# An antibody Fv against a RelE/StbE family toxin

The target was a type II toxin-antitoxin system mRNA interferase toxin, RelE/StbE family, from Chloroflexota: MRKTLSPGSSINFRGKGENSAVSYQVRLRRAAQKQLDGLAGRDYQAVATAISHLEHEPRPRRVRKLAESGLWRTRVGRYRVIYTINDDEHLIVVVRVAGRSGATYRKL

The starting Fv, with heavy (HC) and light (LC) chains each numbered sequentially: VH: EVQLVQSGAEVKKPGESLKISCKASGYTFTSYYIGWVRQMPGKGLEWMGIIYPGSSGTRYSPSFQGQVTISADKSISTAYLQWSSLKASDTAMYYCARAIPDGIGLLYWGQGTLVTVSS VL: DIQMTQSPSSLSASVGDRVTITCQASQDDDAEYNWYQQKPGKAPKLLIYDETYLHTGVPSRFSGSGSGTDFTLTISSLQPEDIATYYCQQDKFGEYVTFGQGTKVEIK

In silico complex, binder last:
Amino acid sequence: MRKTLSPGSSINFRGKGENSAVSYQVRLRRAAQKQLDGLAGRDYQAVATAISHLEHEPRPRRVRKLAESGLWRTRVGRYRVIYTINDDEHLIVVVRVAGRSGATYRKL
Amino acid sequence: EVQLVQSGAEVKKPGESLKISCKASGYTFTSYYIGWVRQMPGKGLEWMGIIYPGSSGTRYSPSFQGQVTISADKSISTAYLQWSSLKASDTAMYYCARAIPDGIGLLYWGQGTLVTVSS
Amino acid sequence: DIQMTQSPSSLSASVGDRVTITCQASQDDDAEYNWYQQKPGKAPKLLIYDETYLHTGVPSRFSGSGSGTDFTLTISSLQPEDIATYYCQQDKFGEYVTFGQGTKVEIK
Repeated sequence: MRKTLSPGSSINFRGKGENSAVSYQVRLRRAAQKQLDGLAGRDYQAVATAISHLEHEPRPRRVRKLAESGLWRTRVGRYRVIYTINDDEHLIVVVRVAGRSGATYRKL
Repeated sequence: EVQLVQSGAEVKKPGESLKISCKASGYTFTSYYIGWVRQMPGKGLEWMGIIYPGSSGTRYSPSFQGQVTISADKSISTAYLQWSSLKASDTAMYYCARAIPDGIGLLYWGQGTLVTVSS
Repeated sequence: DIQMTQSPSSLSASVGDRVTITCQASQDDDAEYNWYQQKPGKAPKLLIYDETYLHTGVPSRFSGSGSGTDFTLTISSLQPEDIATYYCQQDKFGEYVTFGQGTKVEIK
């Protein structure tokens, strides 16, 4: 079942210097899942690994925030992973996995 | 409790400007999309556009691109819809609504702002 | 741009009838689809998101189904309080949103 409104994270904002790792839930929209599933071999493994790492690092070092849409983009080889971050819900939603060129890429 | 409270009804003349507001409470304003929806008298729902207040990023329906401005003021948790020059055809009910966290399903709706434009 | 066509535009049924409303997208864009109820003089309410998930508090007589370009809202046993106009909505998160034109439901 999809979570839409649960505050269901265990963040300890008020902890006294505790170093708790905050884990995000990662979900893929239908289009992103289809794009990921269409990748083969190393490309699939690299992109899937990068997506799973977002659970622990929602803002990788070279991530870009796409100002026009409030989305985030990270690069994985010749692909871009486009996603949202909701820190209140500890939720990441991957909306697109796209190659480095083409008209679809410019719409973001 | 999440609430969206819109500014009151407006009666305007063609050519006048207008800015209506949608004050949000009960959640982190910068973390969720807010959409604007038009409903002309006796007609269906029309998506006008969305804003992500955290970045002020906006996206408009092609029918409304260049016709209205969507904006937000994070300091008072308020989204806005504005016209620089109203037309009689802008007579409608206008709703703001907050999206679900993982889509643009519009979950919490304001009460609506009726805008009447007539000479 | 995607066009959303609901069928029928209006219907009249008896209390207890099974009611089916369809929504057709002009093309399969791998989007998700939501359903709304709007009673006269009221703001719309989200009934169903992502084709099949009932929003909290929505009666179980409402259900959604479909895939690709064809989506259905079903009311298994129509009640008097279900007099409303129903809208489908295409949800291409991060890109675009489109409403169907609505289906008005009345009691005979």

All structures and binding effects described here, however plausible, were computed rather than measured.

## CDR-H1 and the CDR3 loops

The first trial combined HC Y33H, HC I100F and LC T52S. Only HC Y33 had held the target, through a hydrogen bond to the S69 backbone. Predicted binding was reduced. None of the new residues made lasting contact, so losing hold of target S69 may have been the cost, though no swap was isolated.

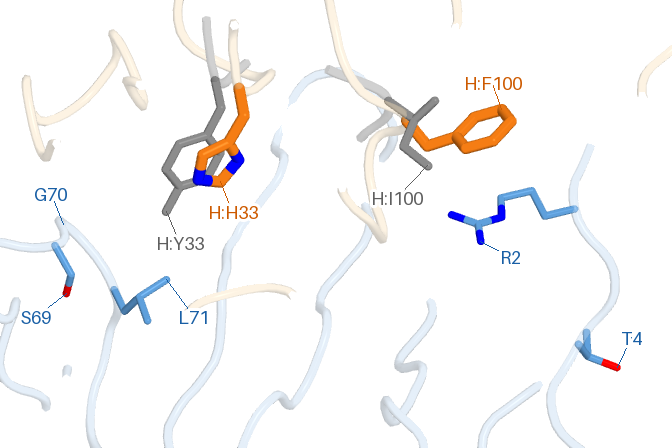
HC Y33H and I100F near target S69, G70 and L71, with old side chains gray, new ones orange and target residues blue. These views use one predicted model apiece and draw its polar contacts as dashes; the text goes by what most predictions agree on, which may be fewer bonds.

LC G94P replaced a CDR-L3 glycine that only grazed target L71 and L108. The swap was expected to enhance affinity, and this design became the parent for further trials. Proline nestled against both leucines, while the LC K92 and F93 backbones gained hydrogen bonds to target R96. Its ring probably added nonpolar contact and steadied the loop.

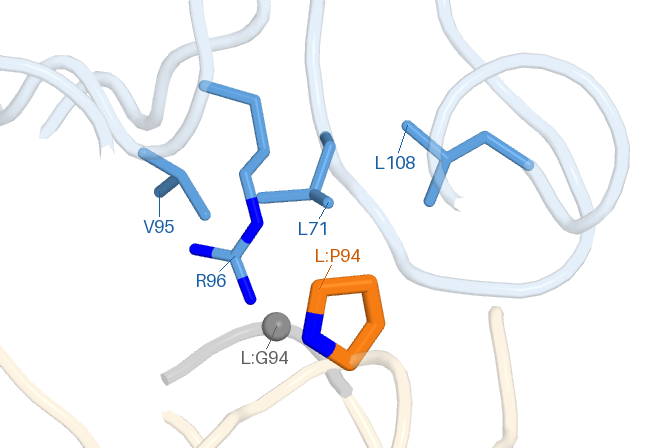
LC G94P with target L71, V95, R96 and L108.

In CDR-H3, HC D102G and L107A came together. The aspartate had formed a salt bridge with target R27, and the leucine had no stable contact. The pair outperformed the parent in silico and was carried forward. The salt bridge vanished, but HC G102 hydrogen-bonded through its backbone to target R29, and HC P101 settled against target N86 and L91. The loop may have seated better, though either swap could have been responsible.

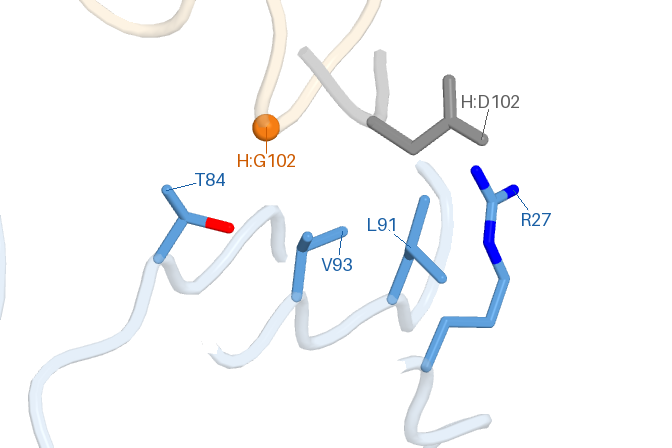
HC D102G with target R27, T84, L91 and V93.

## The target's S69 loop and neighboring strands

The next trial made HC Y33W, P101F and L106F. The tyrosine had bonded to the target's S69 backbone, the proline had rested on target N86, E89 and L91, and the leucine had no persistent contact. Predicted binding was essentially unchanged, so the parent stood. Tryptophan lay against target S69, and HC F101 spread across target T84, I85, N86, L91 and V93, apparently an even exchange.

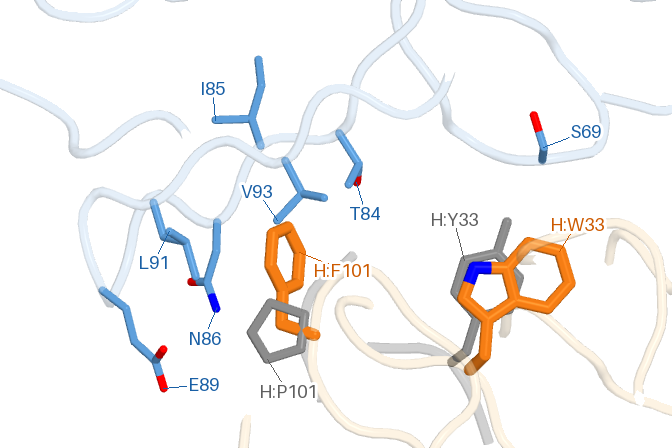
HC P101F and Y33W with target S69, T84, I85, N86, E89, L91 and V93.

HC Y52Q, HC R59D and LC F93Q followed. HC Y52 had covered target S69 and G70, HC R59 had bonded to the target's K107 backbone, and LC F93 had lain among target R29, L71, T84 and V95, its backbone bonded to R96. This combination was predicted to weaken binding. Both glutamines made only glancing contact, and a new salt bridge from HC D59 to target R106 probably could not repay the lost aromatic packing.

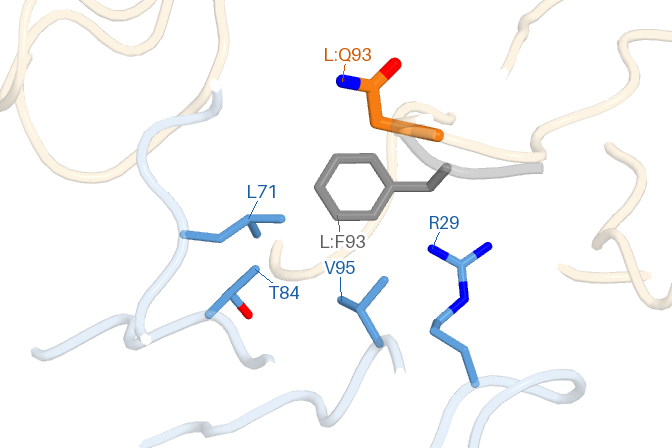
LC F93Q with target R29, L71, T84 and V95.

HC Y33W was then tried alone, again replacing the tyrosine bonded to the target's S69 backbone. It left predicted binding about level and was not kept. The indole leaned on that serine instead, suggesting that packing could substitute for the hydrogen bond.

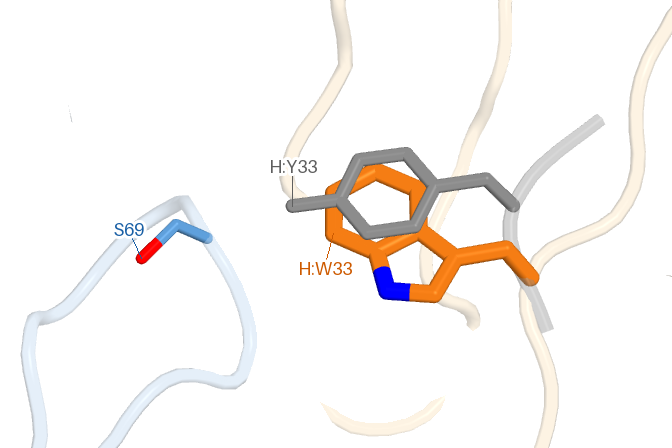
HC Y33W beside target S69.

Another trial joined HC T28I, HC G102S and LC P94K. The threonine had hydrogen-bonded to target D88, the glycine backbone to target R29, and the proline had touched target L108. The design underperformed in silico. All these partners stayed in contact, but isoleucine could not hydrogen-bond to D88, and LC F93 lost its backbone bond to target R96. Losing the hydroxyl or the proline's rigidity could explain the drop.

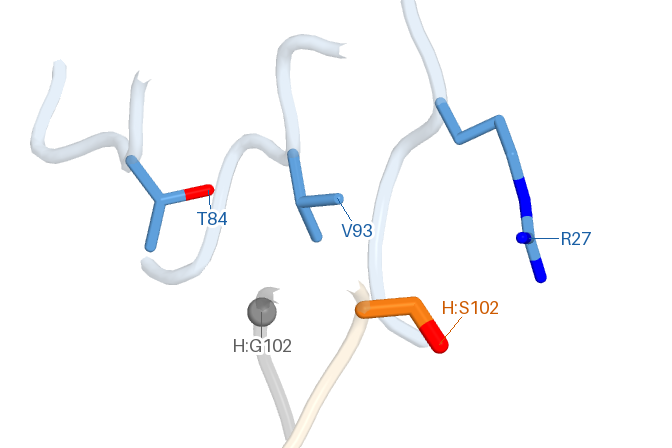
HC G102S with target R27, T84 and V93.

HC Y32G was paired with HC Y33W. HC Y32 had hydrogen-bonded to target N86 and E89, and its neighbor to the target's S69 backbone. Together the swaps were expected to reduce affinity. Glycine lost touch with the target, while tryptophan both bonded to and rested on S69. Since HC Y33W alone had been neutral, the missing HC Y32 side chain was the likely cause.

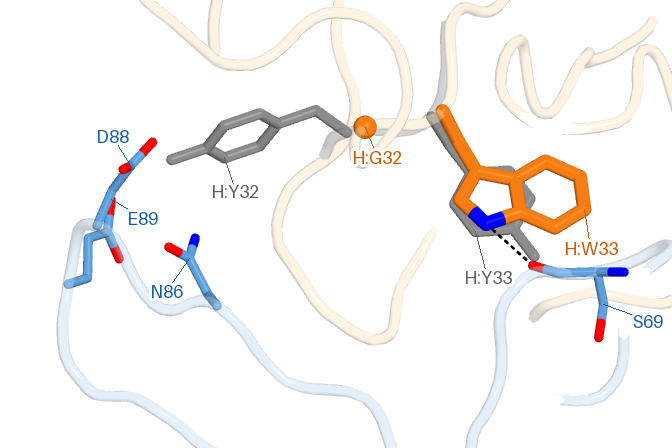
HC Y33W and Y32G with target S69, N86, D88 and E89.

On its own, HC P101F replaced the proline lying against target N86, E89 and L91. Predicted binding hardly moved, and the parent was retained. Phenylalanine again reached target T84, I85 and V93, but HC T28 lost its bond to target D88 and HC Y32 its packing against target N86, perhaps cancelling the benefit.

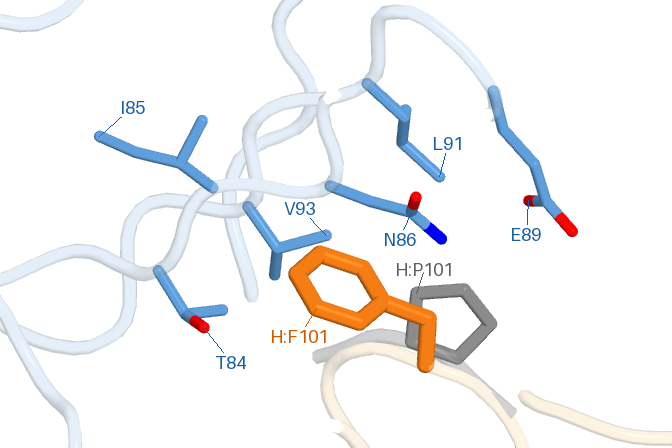
HC P101F with target T84, I85, N86, E89, L91 and V93.

## Around target R29 and the adjoining helix

HC Y33W returned with HC I104F and LC D91E. The tyrosine had bonded to the target's S69 backbone, and the isoleucine had no regular contact. The aspartate had held target R29 by a salt bridge and a backbone hydrogen bond. Predicted binding was improved, making this the new parent. Glutamate kept both links, tryptophan lay against target S69, and HC F104 stayed off the target. HC G57 gained a backbone bond with target E68. The longer acid or the internal phenylalanine may have adjusted the fit, but the contacts did not settle which.

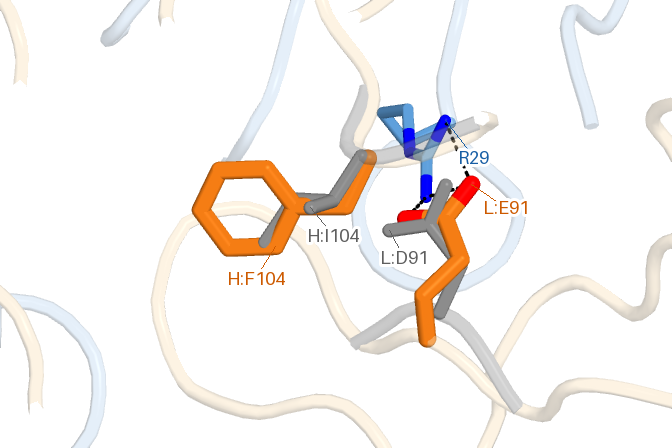
LC D91E and HC I104F with target R29.

HC P101F was next combined with LC Y33F. The proline had still contacted target N86, E89 and L91, while the tyrosine had merely brushed target R30. The design matched the parent in silico and was set aside. HC F101 spread over the strands as before, and LC F33 made no lasting contact, so neither the added bulk nor the lost hydroxyl seemed to matter much.

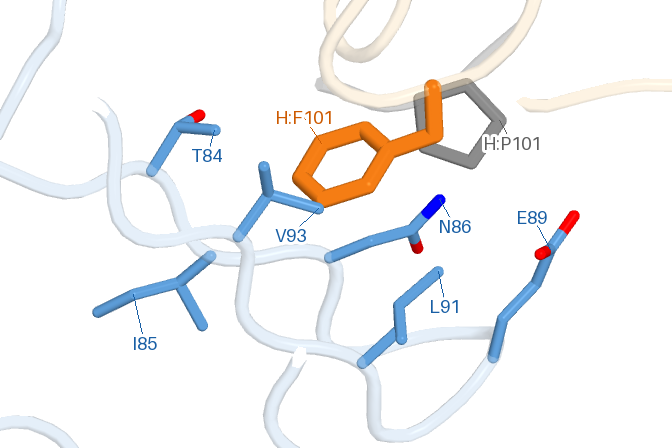
HC P101F against target T84, I85, N86, E89, L91 and V93.

LC D30Q changed a CDR-L1 aspartate that had lain along target R30, A31 and K34 and formed a salt bridge with the lysine. No real change in affinity was predicted, and the parent stayed. Glutamine still touched A31 and K34, suggesting that the charge pair was dispensable.

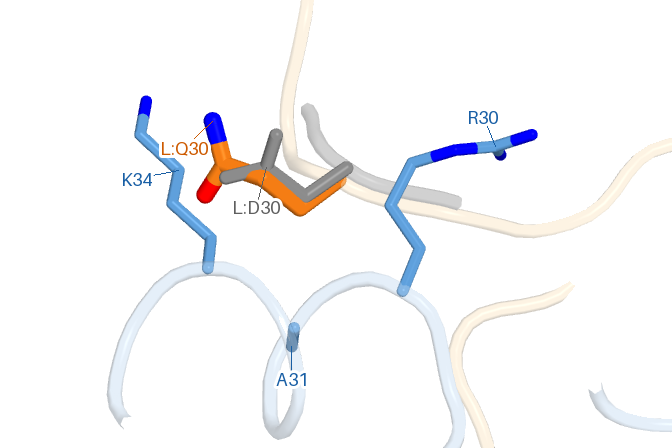
LC D30Q with target R30, A31 and K34.

LC D30W replaced the same K34-paired aspartate, alongside HC R59W and LC E95Q. The arginine had only skimmed target S69, K107 and L108, while the glutamate had formed a salt bridge with target R96 and touched K107. These swaps were predicted to weaken binding. LC W30 stayed on the helix, HC W59 found no partner, and LC Q95 kept only a hydrogen bond to R96. LC E51 also lost its salt bridge to target R30. Weaker pairing with these arginines was a plausible cause.

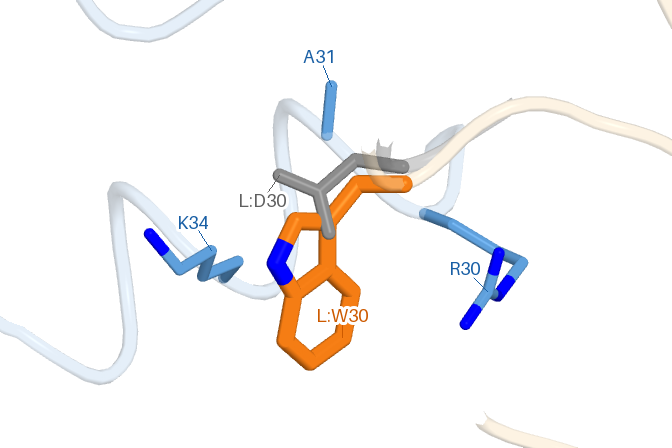
LC D30W with target R30, A31 and K34.

HC Y52G, HC R59Y and LC E32Y were made together. HC Y52 had rested on target G70, and HC R59 had been marginal. LC E32 had formed a salt bridge with target R29 and bonded to the R30 backbone. Predicted binding was reduced. HC Y59 met target E68, and LC Y32 lay against target R29 and R30, with bonds to the R30 and A31 backbone. Glycine, however, left target G70 uncovered, and LC D30 lost packing against target A31 and K34. Either loss may have contributed.

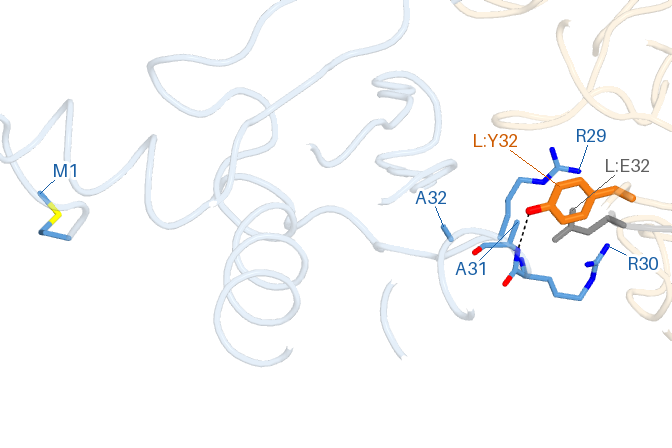
LC E32Y with target M1, R29, R30, A31 and A32.

HC G103S, at a glycine on the fringe of target R29, accompanied LC E32L, at the glutamate holding R29 and the R30 backbone. Affinity was expected to stay about the same, so neither was kept. Leucine lay along both arginines and serine hydrogen-bonded to R29, possibly offsetting the lost polar links.

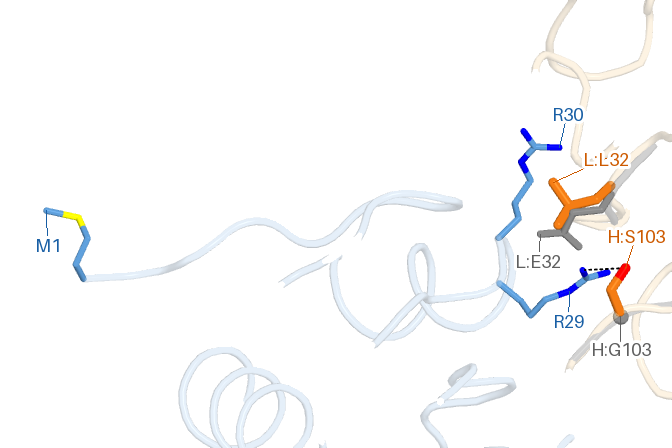
LC E32L and HC G103S with target M1, R29 and R30.

## What the target wants from a binder

The best design carried HC Y33W, D102G, I104F and L107A with LC D91E and G94P. It far outperformed the start in silico, with a confidently modelled interface.

Its sequence: VH: EVQLVQSGAEVKKPGESLKISCKASGYTFTSYWIGWVRQMPGKGLEWMGIIYPGSSGTRYSPSFQGQVTISADKSISTAYLQWSSLKASDTAMYYCARAIPGGFGLAYWGQGTLVTVSS VL: DIQMTQSPSSLSASVGDRVTITCQASQDDDAEYNWYQQKPGKAPKLLIYDETYLHTGVPSRFSGSGSGTDFTLTISSLQPEDIATYYCQQEKFPEYVTFGQGTKVEIK

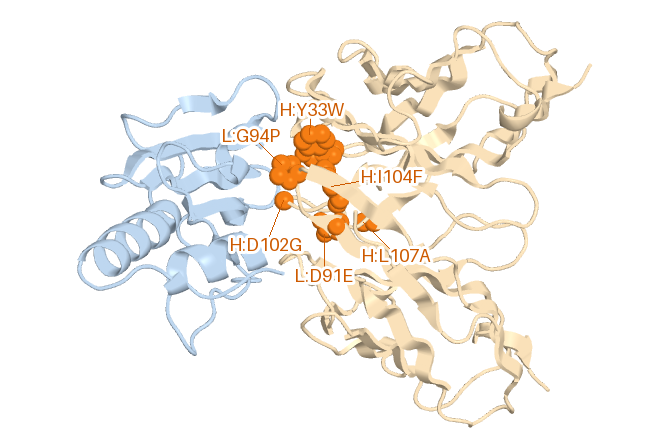
The final complex, with the target pale blue, the binder pale orange and side chains differing from the start as orange spheres.

The predictions favored proline at LC 94 beside target L108, and tyrosine at HC 32 bonding to target N86 and E89. They also supported aromatics at LC 93, over target L71, T84 and V95, and at HC 52, over target G70, although these were changed only in combinations. HC 33 accepted tyrosine or tryptophan against target S69, and HC 101 accepted proline or phenylalanine.

The best design met target R29, R30 and R96 with glutamates at LC 91, 51 and 95, and target D88 with a hydroxyl at HC 28. Not every acid was needed: LC 30 tolerated glutamine, LC 32 tolerated leucine alongside HC G103S, and glycine at HC 102 was favored alongside HC L107A.

The predictions argued against replacing the contacting aromatics with glycine or smaller polar residues, and gave no reward for extra bulk alone.